The target was a DNA-binding phage protein from Clostridium, possibly a single domain of it. Its site was mostly helical, with exposed hydrophobic side chains among many charged ones.

Target sequence: MKTIGRKIEERLQELDLSQKDLADKVNVTEATISRYITGTRSPRGEILSRIAVALGLTTDYLLGNESMENDIKLIVNKKYDDISKVFNKKGLSLDNIDSDEFETILDMYILAKGIKKD

Starting binder sequence: SDKEKKEELLYERIIALGMVYQNLFNRTEKYVNEDDKKIQRKALKKIRKQLKKLKKKFKKVKKKSKDPDNIDYAEIFMDDIDDLIDKIDLVLA

Here is the predicted structure of the unmutated complex.
């Protein structure tokens, strides 16, 4: 599976275009294109659309995992909602719990689950 | 196999970190609507730090994984984290 950055880089090679050429076409700096390619920043909104047009690609292709994105976010949201319901039964809201503390609770659950997998 | 078990554990790690992201997202929504600017700024600065730390944890999972699906999942959340940080930066500006 390819990242957005790898797709951009490979398409530039196919078109014999430099990172500077792409930056000029989409009106951003070459450093910004480098960050998209290395994955230290992801293109968004209008910039993503301009990159897709410049490379002769679709935003769906560049995102590469629209169905996969929906699947993973649905799974996460359902599990979060299930935990939220347990907290609500105790009169607590997950929105009021510090995220570092929540992560610690989840880490303990994962560790306990690993012990039970014997 | 051991490789399959490792990727299953990395997948479970992605789910857990994704739930931490959801918690941070919900807390961000709460505090962007906060009327007391002192409380708002303090909470959002803390959330911003936690998001940066969370992004590093997703990056570490991506580096450890050889499963293309797990790599893509980590990248999806890293992109969402960037979006949320940008939103926070606009409010704090």
């Amino acid at each position: 599976m390819k990242t957005i950055g790898r797709k951009i880089e490979e398409r530039l090679q196919e078109l014999d275009l430099s990172q500077k050429d792409l930056a000029d076409k989409v009106n951003v700096t070459e450093a910004t294109i480098s960050r998209y390619i290395t994955g230290t920043r992801s293109p968004r909104g209008e910039i993503l659309s301009r990159i897709a047009v410049a490379l002769g690609l679709t935003t769906d292709y560049l995102l590469g995992n629209e169905s996969m994105e929906n699947d993973i976010k649905l799974i996460v949201n359902k599990k979060y909602d299930d935990i939220s319901k347990v907290f609500n039964k105790k009169g607590l809201s997950l929105d009021n719990i510090d995220s570092d503390e929540f992560e610690t609770i989840l880490d303990m659950y994962i560790l306990a689950k690993g012990i039970k997998k014997d | 196999s051991d490789k399959e078990k490792k990727e299953e554990l990395l997948y479970e790690r992605i789910i857990a970190l994704g739930m931490v992201y959801q918690n941070l997202f919900n807390r961000t929504e709460k505090y962007v609507n906060e009327d007391d600017k002192k409380i708002q700024r303090k909470a959002l600065k803390k959330i911003r730090k936690q998001l940066k730390k969370l992004k590093k944890k997703f990056k570490k999972v991506k580096k450890k994984s050889k499963d293309p699906d797990n790599i893509d999942y980590a990248e999806i959340f890293m992109d969402d984290i960037d979006d949320l940080i940008d939103k926070i930066d606009l409010v704090l500006a």

The binder's first helix lay along target I72, V76, Y80, F102 and L106, its second faced acidic target D100 and E103, and its third met target M68, E69 and I72. All structures and binding effects here were computed, and only experiments could confirm them. Each trial mutated the parent sequence, the best binder up to that point, and was compared with it.

Trial 1 combined K53H and D86N. In helix 2, K53 had formed a salt bridge with target D100, while D86 in helix 3 only grazed target R44. The predicted effect was neutral, and the parent sequence stayed. Neither new residue held a steady contact, suggesting that the bridge was dispensable.

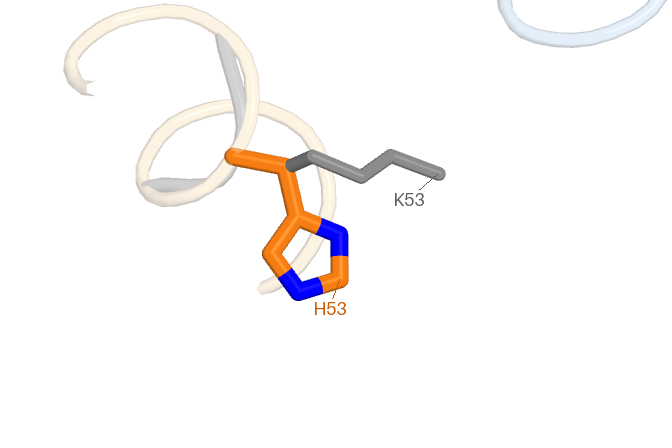
K53H, with no target residue near enough to draw; close-ups show old side chains in gray, new ones in orange and target residues in blue. The close-ups each come from a single predicted structure, whose polar contacts are dashed; the discussion ignores those that don't recur across predictions.

Trial 2 made N23M in helix 1 and E75L in helix 3. N23 had packed against target Y80, S99 and F102, hydrogen bonding to Y80, S99 and the L94 backbone; E75 only brushed target T3. The predicted effect was positive, and both mutations entered the parent sequence. The pose shifted, and M23 nestled against target Y80, L94, S99 and F102, while L75 had no steady partner. Binder R27 gained a hydrogen bond to the target L94 backbone, and binder K30 lost one to target N96. Methionine plausibly suited this largely nonpolar patch better than an amide, though its contribution was not isolated.

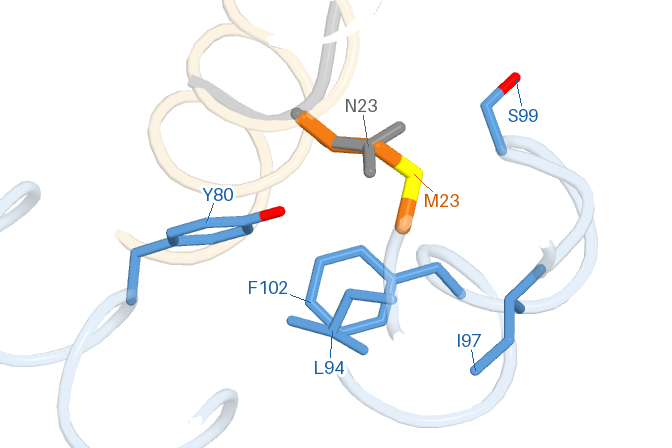
N23M beside target Y80, L94, I97, S99 and F102.

Trial 3 tried K3L in helix 1 and N70W in helix 3, where neither original residue had steady target contact. The prediction hardly moved, so neither was kept. The replacements also failed to engage the target, presumably leaving their hydrophobic surfaces unused.

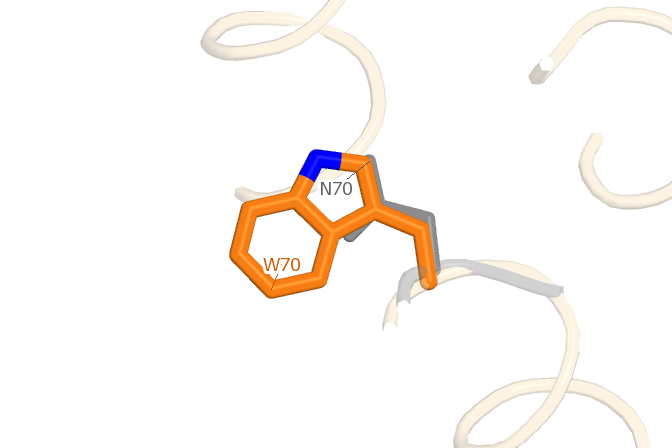
N70W, with no target residue within drawing distance.

In trial 4, I15V and L17F altered helix 1, where I15 had rested on target K79 and L17 on target E103. With little predicted effect, the parent sequence was retained. Both replacements kept those partners, although binder R13 lost its salt bridge to target E103. These positions seemed to tolerate some change in size.

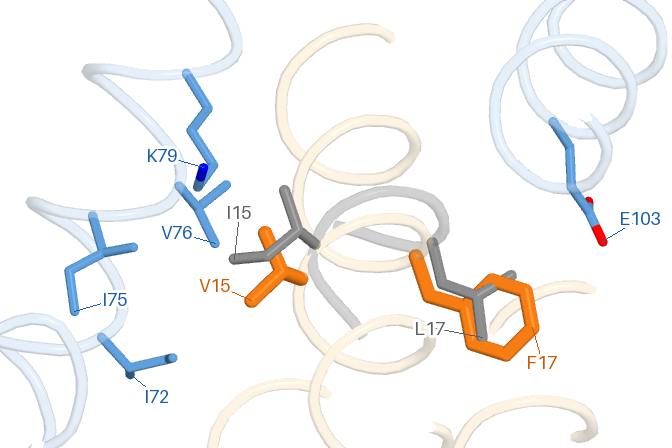
I15V and L17F with target I72, I75, V76, K79 and E103.

Trial 5 introduced D72V and K87F in helix 3, replacing residues with no steady target contact in the parent sequence. This pair had a positive predicted effect and was carried forward. V72 packed against target L57, T58, Y61 and M68, and nearby binder P68 gained contact with target G56 and L57. F87 found no partner. The likelier explanation was that valine could settle on a nonpolar patch where aspartate would be costly to bury, but the mutations were not tested separately.

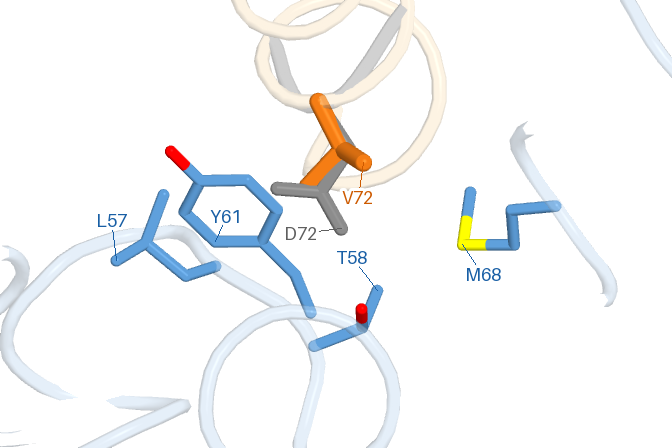
D72V with target L57, T58, Y61 and M68.

Trial 6 paired R13I in helix 1 with K62L in helix 2. R13 had made salt bridges to target E103 and D107; K62 bridged to target E14 while lying near the like charge of target R11. The predicted effect was strongly negative, and the pair was dropped. No reliable binding mode emerged. Removing positive charges that complemented target acids may have been responsible, with the share of each unknown.

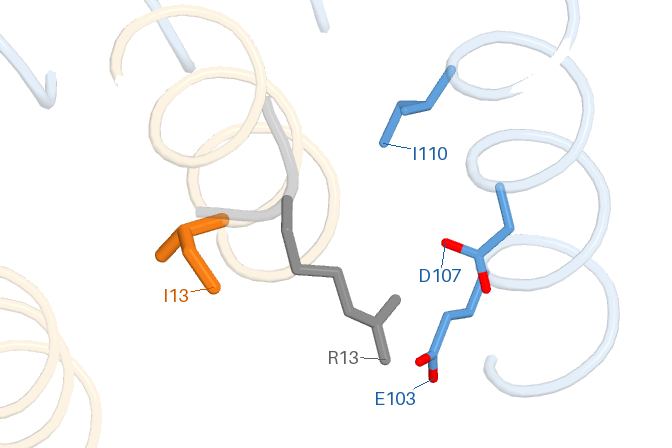
R13I overlaid on the parent pose, near target E103, D107 and I110.

Trial 7 enlarged small helix 1 residues through A16V and G18S. A16 had sat against target L106, and G18 lightly touched target V76. The pair was rejected for a large negative predicted effect. The binder could not be placed with confidence, perhaps because extra bulk at either position kept the helix from approaching closely.

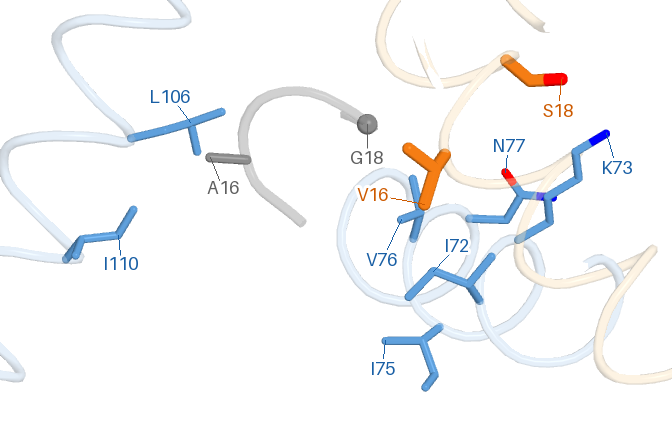
A16V and G18S overlaid on the parent pose, with target residues including V76, L106 and I110.

Trial 8 made M23W and V72T. M23 had contacted target Y80, L94, S99 and F102, and V72 the patch of target L57, T58, Y61 and M68. Here the predicted effect was negative, leaving the parent sequence in place. W23 packed on target Y80, D98, S99 and F102 and hydrogen bonded to the L94 backbone, while binder R27 lost its bonds to the backbone of target L94 and I97. T72 retained only target Y61 and M68. The bulky ring, the hydroxyl on a nonpolar patch, or both could have been the cause.

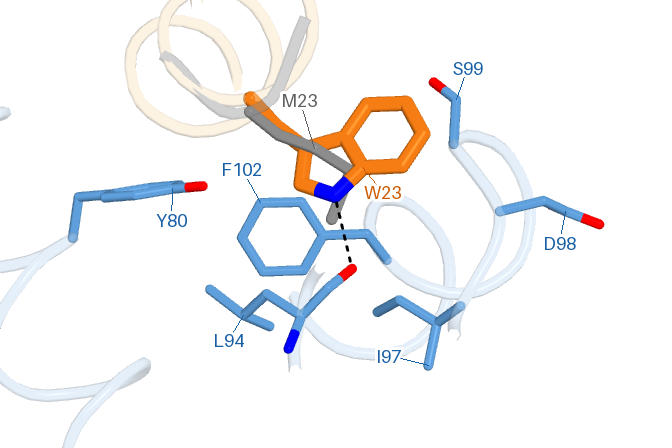
M23W among target Y80, L94, I97, D98, S99 and F102.

Trial 9 changed helix 3 aromatics with Y73S and F77Y. Y73 had lain against target M68 and I72, and F77 against target I72 and V76. A strongly negative predicted effect ruled the pair out. The modelled placement became unreliable. Serine probably removed useful packing, and tyrosine may have pushed a hydroxyl into a hydrophobic contact.

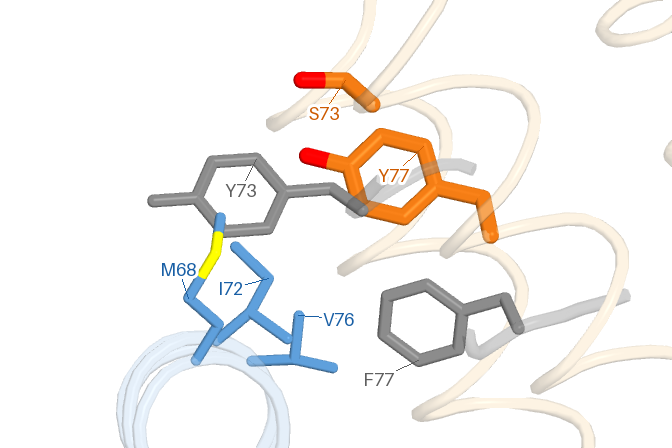
Y73S and F77Y overlaid on the parent pose, beside target M68, I72 and V76.

Trial 10 tested E12L in helix 1 and D69N in helix 3. E12 had packed on target I110 and formed a salt bridge with target K113, while D69 touched target M68. Predicted binding was essentially unchanged, and the parent sequence stood. L12 packed against target I110 and K113, and N69 stayed on target M68. Hydrophobic contact may have made up for the lost bridge.

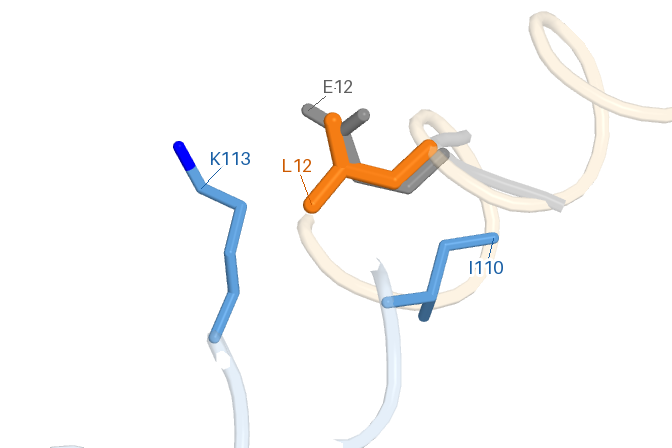
E12L next to target I110 and K113.

Trial 11 combined E12I and M23V, replacing the glutamate at target I110 and K113 and the methionine at target Y80, L94, S99 and F102. The predicted effect was negligible, so neither was adopted. I12 touched only target I110, while V23 packed on target Y80, I97 and F102. A smaller aliphatic residue apparently sufficed at position 23, even though binder R27 lost its bond to the target L94 backbone.

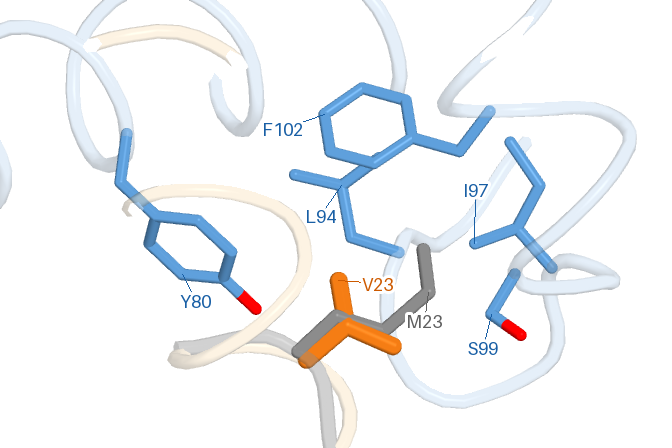
M23V with target Y80, L94, I97, S99 and F102.

Trial 12 paired M23Y with V72T, again altering the residues on the target's Y80/F102 and L57/Y61 patches. The variant was set aside because its predicted effect was negative. Y23 kept the methionine's partners, added target D98 and hydrogen bonded to the target I97 backbone. As in trial 8, binder R27 lost its bonds to the backbone of target L94 and I97, and T72 lost target L57 and T58. The shared V72T was a reasonable suspect, but both trials also put a large aromatic at position 23.

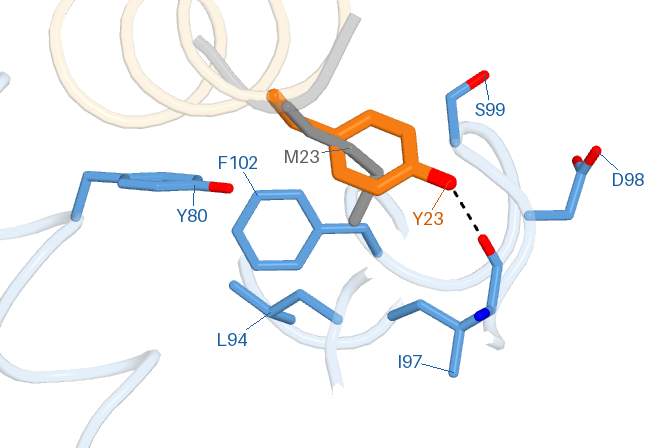
M23Y among target Y80, L94, I97, D98, S99 and F102.

Trial 13 made I15T in helix 1 and D80S in helix 3. In this parent sequence, I15 had packed on target I72, V76 and K79; D80 bridged to target K73 but sat near negatively charged target E69. Together they had a positive predicted effect, yielding a new parent sequence. T15 kept target V76 and K79, S80 hydrogen bonded to target K73, and binder F77 gained packing on that lysine. Serine may have relieved repulsion while preserving a polar contact, although neither mutation could be credited alone.

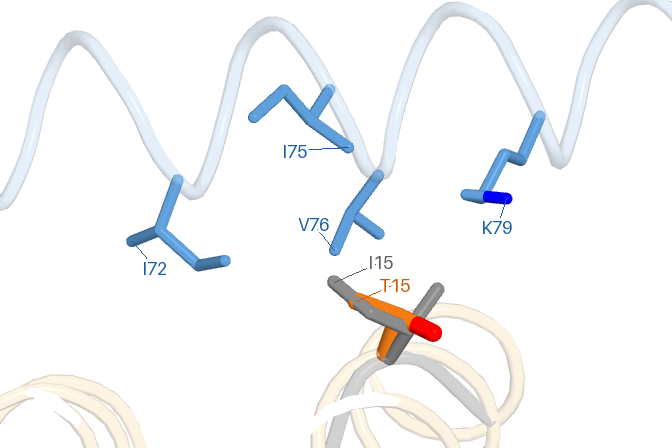
I15T near target I72, I75, V76 and K79.

Trial 14 combined E12I and M19F in helix 1. E12 had engaged target I110 and K113, while M19 sat among target K79, Y80, I83, F102 and L106. The predicted effect was negative and large, and both were discarded. I12 kept only target I110. F19 retained the methionine's partners and added target V76, which binder T15 lost. Since E12I had been tolerated in trial 11, albeit in another background, a rigid ring fitting poorly at position 19 was the likelier cause. The contacts alone did not explain so large a drop.

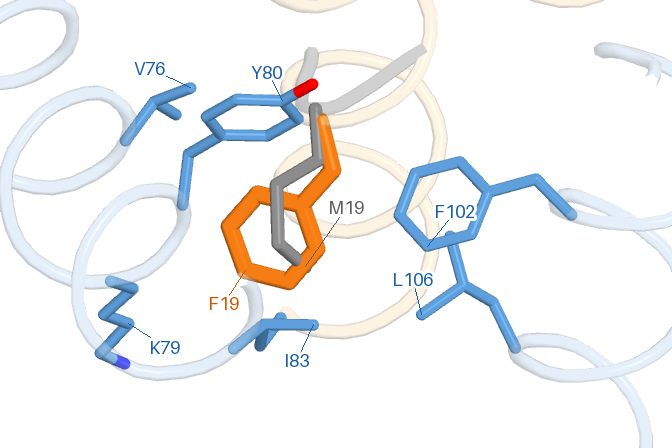
M19F surrounded by target V76, K79, Y80, I83, F102 and L106.

Trial 15 introduced Q22E and N26R in helix 1, where Q22 had leaned on target Y80 and N26 only skimmed it. No clear predicted effect followed, and the parent sequence remained. Both new residues packed on target Y80, and R26 formed a salt bridge with target D81, while binder T15 lost target V76. The new bridge may have been too exposed to add much.

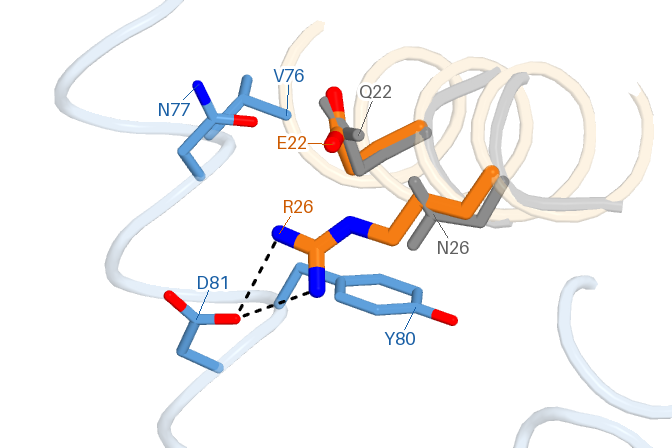
Q22E and N26R beside target V76, N77, Y80 and D81.

Trial 16 made K62H in helix 2 and D79N in helix 3. K62 had bridged to target E14 near target R11, and D79 had bridged to target K2 and hydrogen bonded to target Y61. The pair gave a negative predicted effect and was not kept. H62 hydrogen bonded to target R11 and N79 to target K2 and Y61, while binder P68 lost target G56. Neutral hydrogen bonds seemingly could not replace the charge pairing at one or both positions.

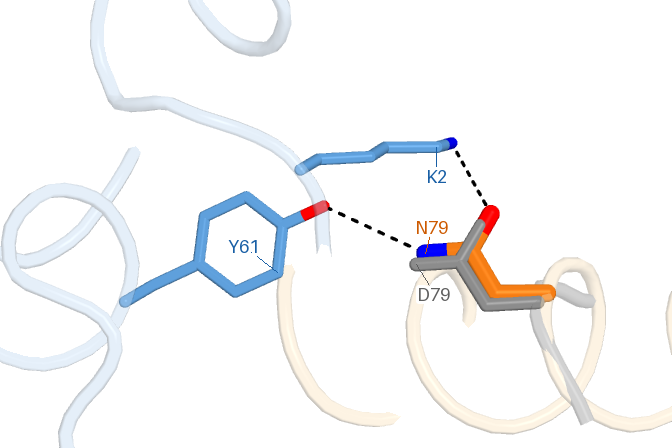
D79N with target K2 and Y61.

The best design came from trial 13 and carried I15T, N23M, D72V, E75L, D80S and K87F. Its predicted binding was far better than the starting binder's, with a confidently modelled interface in which L75 also packed on target Y61.

Final binder sequence: SDKEKKEELLYERITALGMVYQMLFNRTEKYVNEDDKKIQRKALKKIRKQLKKLKKKFKKVKKKSKDPDNIVYALIFMDSIDDLIDFIDLVLA

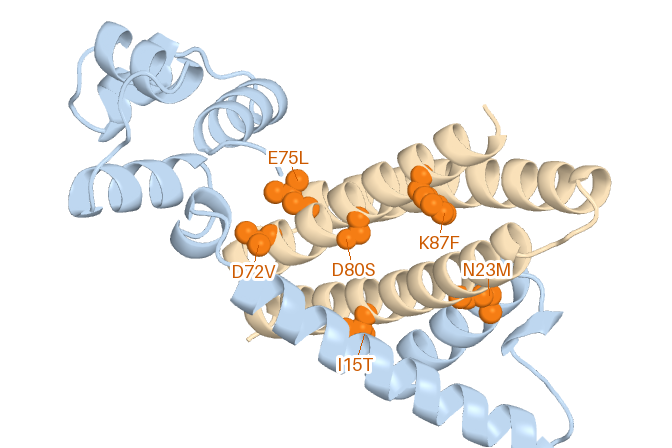
The final complex, with the target in pale blue, the binder in pale orange and side chains differing from the start as orange spheres.

Because mutations came in pairs, preferences at single positions remained inferences. In binder helix 1, the predictions favored flexible methionine at 19, an aliphatic side chain at 23 against target Y80 and F102, and very small residues at 16 and 18. In helix 3, they favored valine at 72 on the target's L57/Y61/M68 patch, with Y73 and F77 covering target M68, I72 and V76. Around this core, they favored binder R13, K62 and D79 opposite complementary target charges, and neutral serine at 80, near target E69 and K73, together with threonine at 15. Hydrophobic residues away from the interface brought no evident gain on their own. The changes the predictions suggested avoiding were large rings at 19 or 23, added bulk at 16 or 18, more polar residues at 72, 73 or 77, and loss of charge at 13, 62 or 79.